Student: What surface does the binder cover?

Tutor: A mostly helical face, mixing acidic and hydrophobic side chains, on a four helix bundle protein from Chitinophagaceae. The binder is a nanobody. Every structure and outcome we discuss is computed, not measured.

Student: The target sequence is: MVQQIRRAALSVKLNLAEGASRKSSIERSRYLEIARGSVIEIDAALETAVDLHYLNAGELNNTGILLNRCFAMLSKMIDSK

The starting nanobody, numbered sequentially rather than by an antibody scheme, is: QVQLVETGGGLVQTGGSLRLSCKASGRTFSDYSMGWFRQAPGKERDFVAKISWDGSRTTYADSVKGRFTISRDNASNMVYLLMNNLKPEDTAVYYCAAGTPLFTGLYTPSGYEYWGQGTQVTVSS

Backbone model:
């Protein structure tokens, strides 16, 4: 579980950086969509940790806000290209 | 823009059942995790239940677990809250809310962008 979250977070960072270096809007959007998919992966892993009682539900409210902000920013960047 | 309208509230006796409905219109409903909140007079809005965009994940407040069931029908843009074995402490205005595709958190009102106007549920003793 921790390795899955670390891998997904790295994927967000790497694909965001790769997309930022692209001049083509199609290529940029592809990397941004991969980054957004990694945010969804983190989302699923964290709520699974709550379901398995590794975390309390209330401990994730702030994390959820940050993940939703990342998702919204990536979605806006994808749609604006 | 998402518009949400709750229906199905009313007066019911202790031990009774109600099913609340929330009709969503506007942007694609299937992109959102959805929640139900309730607010008793003089209280803050309290989390009741949430459901993921595809309906595969559900979470309930401890006070309603085993009695309430959240469900959704993405074909009709509906979210439901089936409330069984109702108690006087369930009396509140119930609000439907739309969040994001993500499911993490969403236990407080700040995680939801769109809200319905609410439907009153009153449970008499």
């Amino acid at each position: 579980m921790v390795q899955q979250i670390r891998r997904a977070a790295l994927s967000v960072k790497l694909n965001l950086a790769e997309g930022a270096s692209r001049k083509s809007s199609i290529e940029r959007s592809r990397y941004l969509e991969i980054a957004r998919g990694s945010v969804i992966e983190i989302d699923a892993a964290l709520e699974t940790a709550v379901d398995l009682h590794y975390l309390n539900a209330g401990e994730l409210n702030n994390t959820g806000i940050l993940l939703n902000r990342c998702f919204a920013m990536l979605s806006k960047m994808i749609d604006s290209k | 823009q998402v518009q949400l309208v709750e229906t199905g509230g009313g007066l019911v006796q202790t031990g009774g059942s109600l099913r609340l409905s929330c009709k969503a219109s506007g942007r694609t409903f299937s992109d959102y995790s959805m929640g139900w909140f309730r607010q008793a007079p003089g209280k803050e809005r309290d989390f009741v239940a949430k459901i993921s965009w595809d309906g595969s994940r559900t979470t309930y407040a401890d006070s309603v677990k085993g009695r309430f069931t959240i469900s959704r029908d993405n074909a009709s843009n509906m979210v439901y809250l089936l409330m069984n074995n109702l108690k006087p402490e369930d009396t509140a205005v119930y609000y439907c809310a739309a969040g994001t595709p993500l499911f993490t958190g969403l236990y407080t009102p700040s995680g939801y962008e769109y809200w319905g106007q609410g439907t009153q549920v009153t449970v008499s003793s």

What does K50S/Y107L do to the nanobody?

Tutor: It scores about the same, so the starting design remains the parent sequence, our best so far. Binder K50 in CDR2 loses its salt bridge to target E47, and Y107 in CDR3 its hydrogen bonds to E47 and N61. The pose shifts and binder R57 pairs with E47, which may compensate.

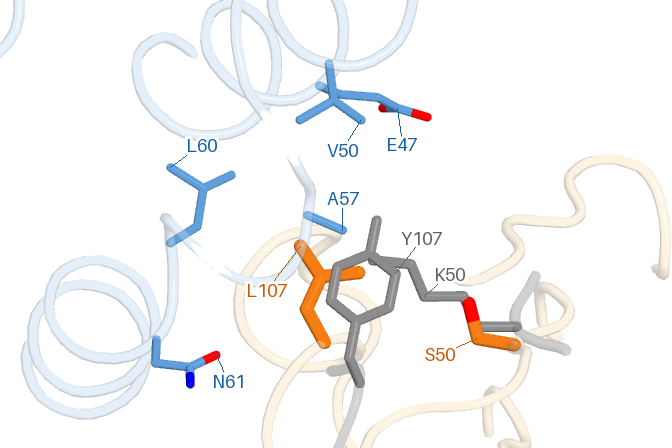
K50S/Y107L near target E47, A57, L60 and N61, with old side chains gray, new ones orange and target residues blue. Dashes in these pictures mark polar contacts in a single prediction; only those that persist from model to model count as bonds in the text.

Student: What about R57S/L102F/T104N?

Tutor: It is predicted to bind worse. In the parent sequence, R57 pairs with target D51, L102 lies against L67 and F71, and T104 hydrogen-bonds to D43. The variant cannot be placed reliably, so its contacts offer no explanation.

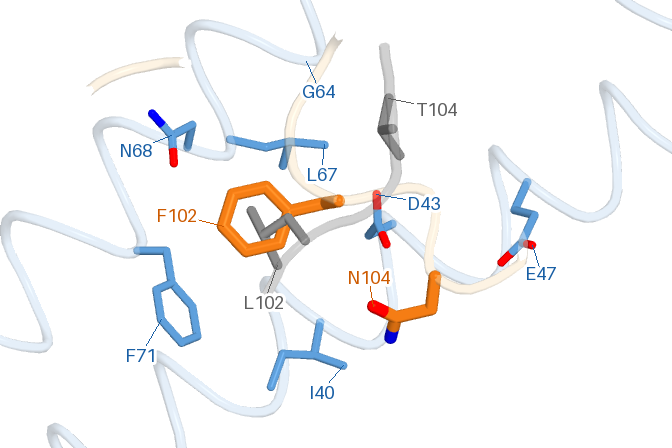
L102F/T104N near target D43, L67 and F71.

Student: And G111N?

Tutor: That scores above the parent sequence and is carried forward. The CDR3 glycine has no lasting contact, whereas asparagine grazes target N61 and I65. Binder R57 also switches its salt bridge from target D51 to D43. Such light contact hardly explains the gain; replacing glycine may steady the loop.

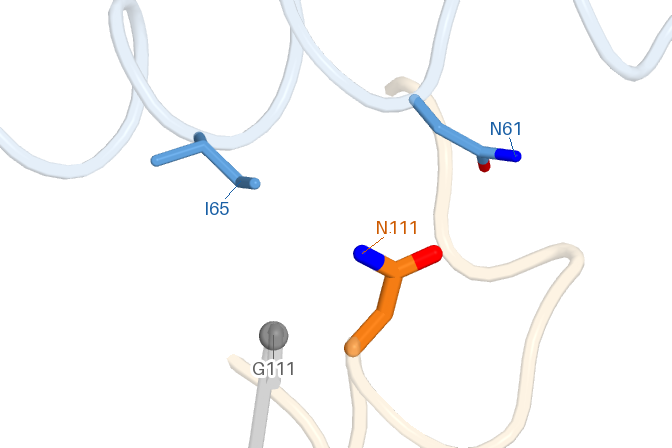
G111N beside target N61 and I65.

Student: How does F103Q/T104L/G105M fare?

Tutor: It is predicted to bind better and becomes the parent sequence. Q103 keeps phenylalanine's contacts. L104 gives up threonine's side-chain hydrogen bonds to target D43, keeps the backbone one, and rests against L46, E47 and L60. M105 trades a backbone bond to target E47 for contact with G64, while binder R57 and T59 gain bonds to E47. More hydrophobic coverage plausibly helps, but no substitution is isolated.

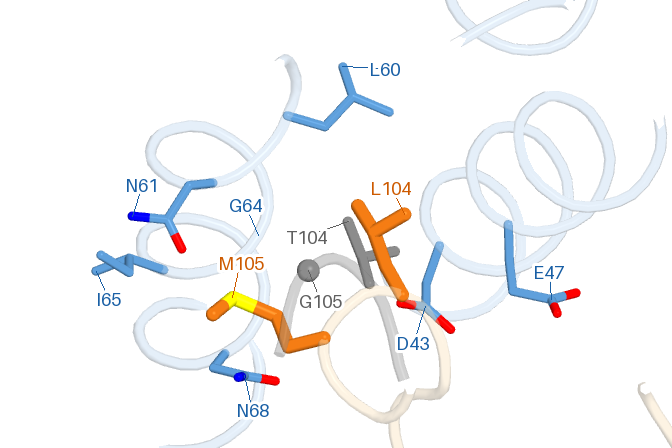
T104L/G105M near target D43, E47, L60 and G64.

Student: What happens with S52R/T100P?

Tutor: Predicted binding improves, and both are kept. R52 brushes target I40 and A44, where serine has no stable contact, and P100 sits more fully against N68 than threonine. Binder R57 gains hydrogen bonds to target A44 and T48, and L102 a backbone bond to N68. Proline may stiffen CDR3 usefully, though either change could be responsible.

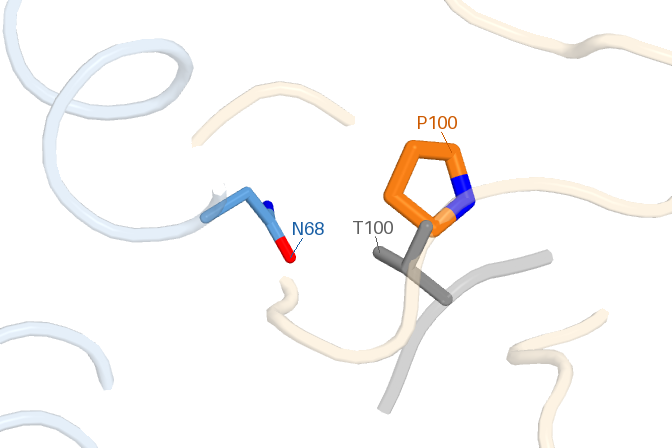
T100P beside target N68.

Student: And the round with P100T/L104V/N111G?

Tutor: It scores far below the parent sequence. T100 hydrogen-bonds to target N68, but glycine loses the bond that N111 now makes to N61. Valine at 104 keeps target L46 and L60 while losing E47, T63 and G64. It may be too short, although the two reversions could matter as well.

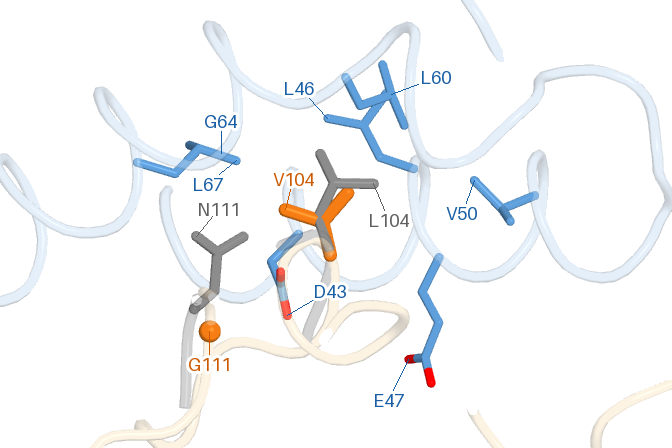
L104V/N111G with target D43, L46, L60 and G64.

Student: What does R57K/Y107I/T108V do?

Tutor: The prediction is far worse, with no dependable placement. In the parent sequence, R57 bonds to target A44, E47 and T48, Y107 hydrogen-bonds to E47 and covers V50 and A57, and T108 only skims N61. Lysine has fewer hydrogen-bonding options than arginine, and isoleucine's side chain has none, so the network around E47 probably suffers.

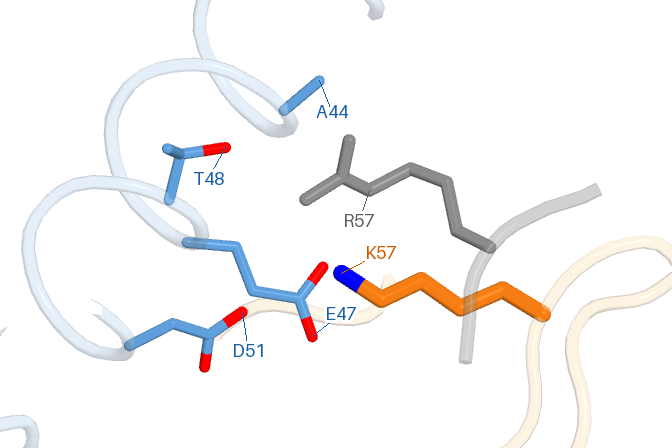
R57K near target A44, E47, T48 and D51.

Student: How about R52F/P100A/L102I?

Tutor: It is predicted to bind far worse. F52 settles against target I40, but A100 scarcely reaches N68, and I102 loses leucine's I40 contact and backbone bond to N68. Binder R57 also loses its bonds to target A44 and T48. Isoleucine branches closer to the backbone and may fit poorly, but the blame could be shared.

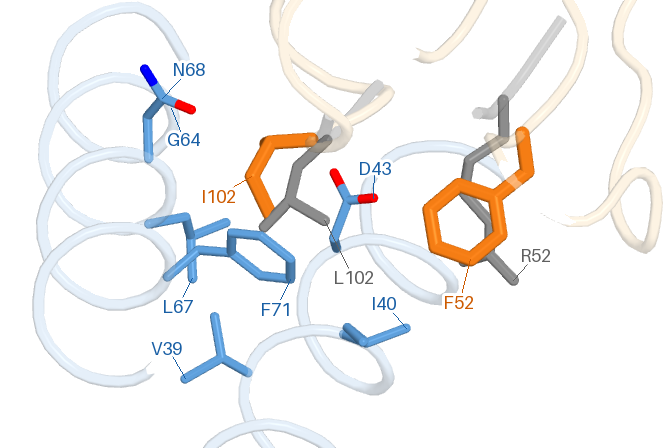
R52F/L102I near target I40, D43, N68 and F71.

Student: And T59S/L102V/L104Y?

Tutor: This falls far below the parent sequence. T59 ordinarily hydrogen-bonds to target E47, and both leucines lie on hydrophobic patches. Valine may underfill one and tyrosine crowd the other, but without a trustworthy pose that is conjecture.

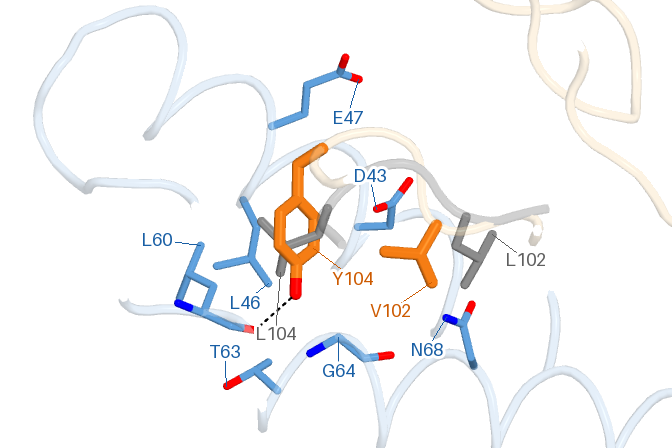
L102V/L104Y near target D43, L46, L60 and N68.

Student: What does L104W do alone?

Tutor: It scores far below the parent sequence, which shows that this position matters by itself. Leucine fits among target L46, E47, L60, T63 and G64. The tryptophan variant has no reliable pose; its double ring is presumably too bulky for that space.

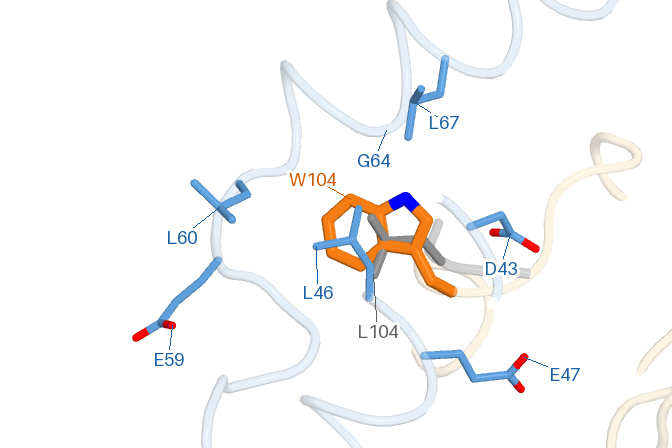
L104W among target L46, E47, L60 and G64.

Student: And P100R/L104A?

Tutor: Predicted binding is far worse. R100 still touches target N68, but A104 loses L60, T63 and G64. Together with valine, tyrosine and tryptophan, this suggests that position 104 needs roughly leucine's size, though the change at 100 may contribute.

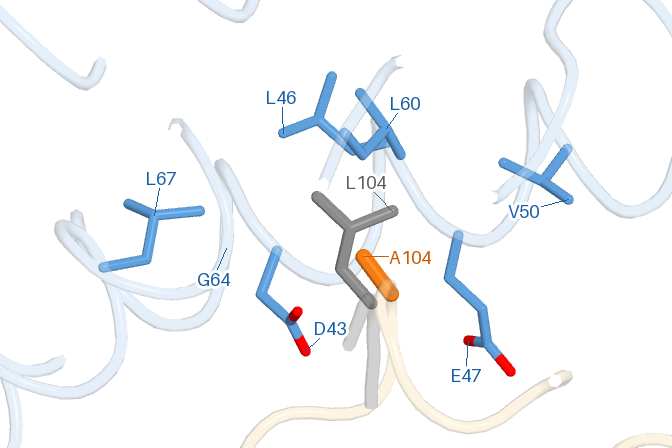
L104A near target D43, L46, E47 and L60.

Student: What comes of E113D?

Tutor: Essentially no change, and the parent sequence stays. Neither acidic side chain makes a persistent target contact, so shortening this CDR3 residue seems to matter little.

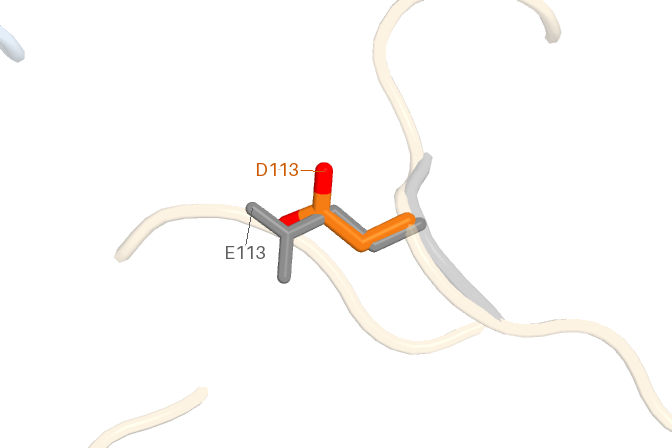
E113D, with no target residue close enough to draw.

Student: How does P101I/L102T/Y107R do?

Tutor: It is predicted to bind far worse. I101 retains target F71, but the smaller, polar T102 loses I40, L67 and F71. R107 forms a salt bridge to target E47 while binder R57 loses its own. Reduced hydrophobic contact and competition between the arginines could both contribute.

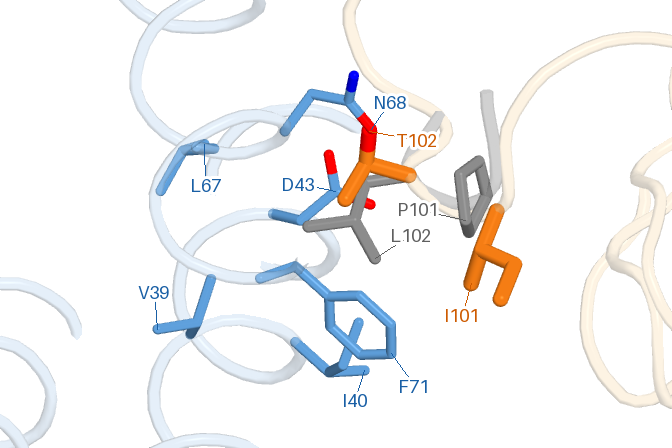
P101I/L102T near target I40, L67, N68 and F71.

Student: And P101L by itself?

Tutor: It scores below the parent sequence. Either residue touches target F71, and binder T108 gains a bond to N61, but neighboring L102 loses target I40 and its backbone bond to N68. Leucine at 101 may nudge that neighbor out of place.

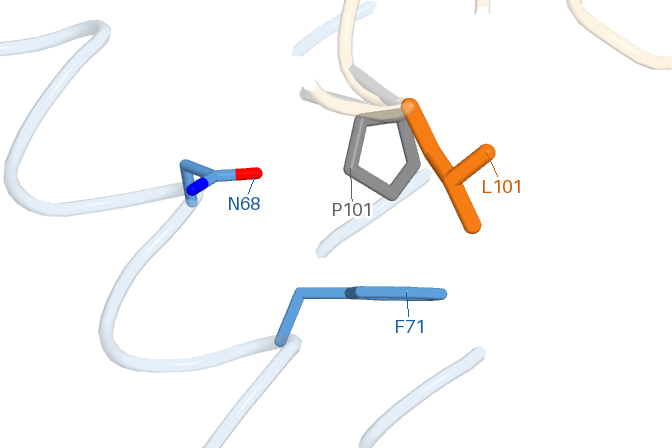
P101L beside target N68 and F71.

Student: What about R52M/P101L?

Tutor: This is also predicted to bind worse than the parent sequence. M52 loses arginine's faint contacts with target I40 and A44. L101 still meets F71, and binder L102 again loses I40. Since P101L is unfavorable alone, the effect of R52M is unclear.

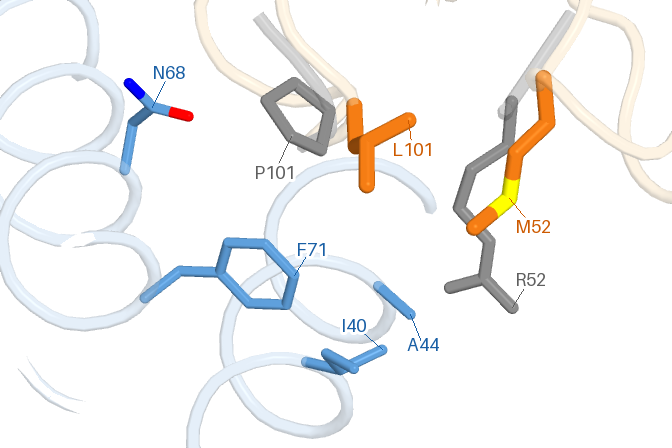
R52M/P101L near target I40, A44, N68 and F71.

Student: What happens in the round with R57K/Y107R?

Tutor: It lands far below the parent sequence. R107 makes salt bridges to target E47 and D51, but lacks tyrosine's A57 contact and its bond to the E47 backbone. K57 keeps target T48 while losing A44 and the E47 salt bridge. Positive charge alone seems insufficient on this acidic patch; shape and hydrogen-bond geometry probably count too.

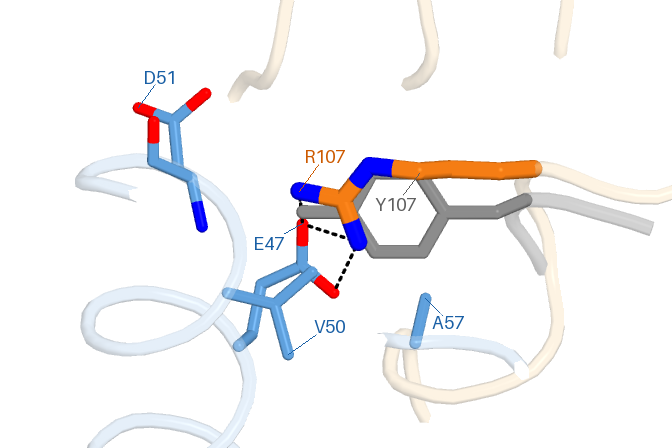
Y107R near target E47, V50, D51 and A57.

Student: And P100Q/P101A?

Tutor: It scores about level with the parent sequence and is not adopted. The prolines' packing against target N68 and F71 gives way to glancing contacts, so neither proline appears essential. Binder L102 loses target I40 here too, so that loss alone is unlikely to explain P101L.

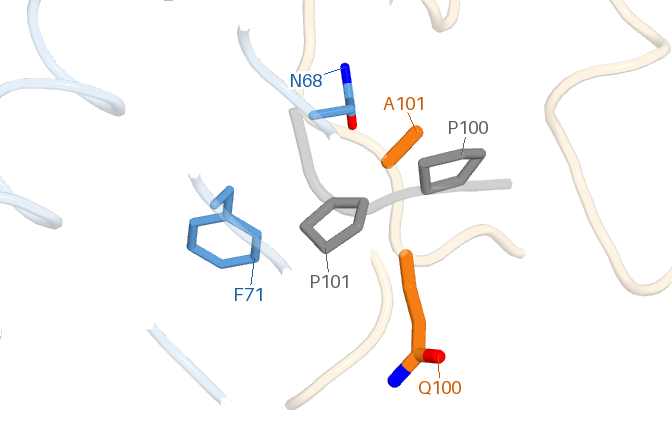
P100Q/P101A beside target N68 and F71.

Student: Which design is best overall?

Tutor: The one carrying S52R/T100P/F103Q/T104L/G105M/G111N. It is predicted to bind far better than the start, with moderate confidence in its interface.

Its sequence is: QVQLVETGGGLVQTGGSLRLSCKASGRTFSDYSMGWFRQAPGKERDFVAKIRWDGSRTTYADSVKGRFTISRDNASNMVYLLMNNLKPEDTAVYYCAAGPPLQLMLYTPSNYEYWGQGTQVTVSS

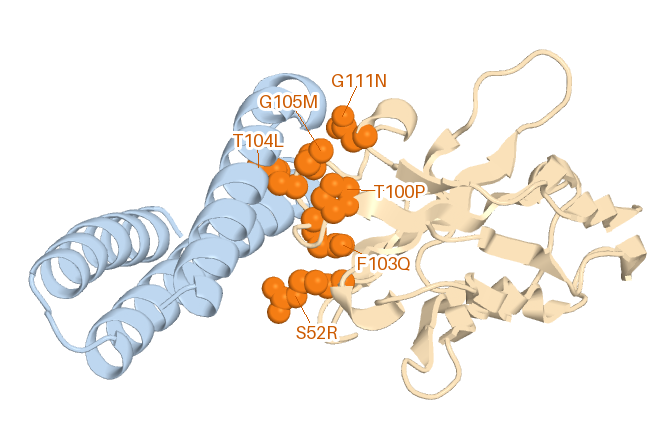
The final complex, with the target pale blue, the binder pale orange and side chains that differ from the start as orange spheres.

Student: So what does this target want from a binder?

Tutor: The predictions favor medium-sized hydrophobic side chains in CDR3: leucine at 104 against target L46 and L60, and leucine at 102 against I40, L67 and F71. Binder M105 covers target G64, I65 and N68, the backbone at 103 and 104 bonds to D43, and asparagine at 111 reaches N61.

Around target E47, they favor keeping the polar network of binder R57, T59 and Y107. Binder K50 also pairs with E47, while framework D62 and K65 meet target H53 and D51.

They disfavor bulky aromatics, valine or alanine at 104, leucine at 101, replacements for L102, and exchanging R57 and Y107 for other cations. Of these preferences, only those for N111 and against W104 and L101 rest on single substitutions; the others are inferred from combinations.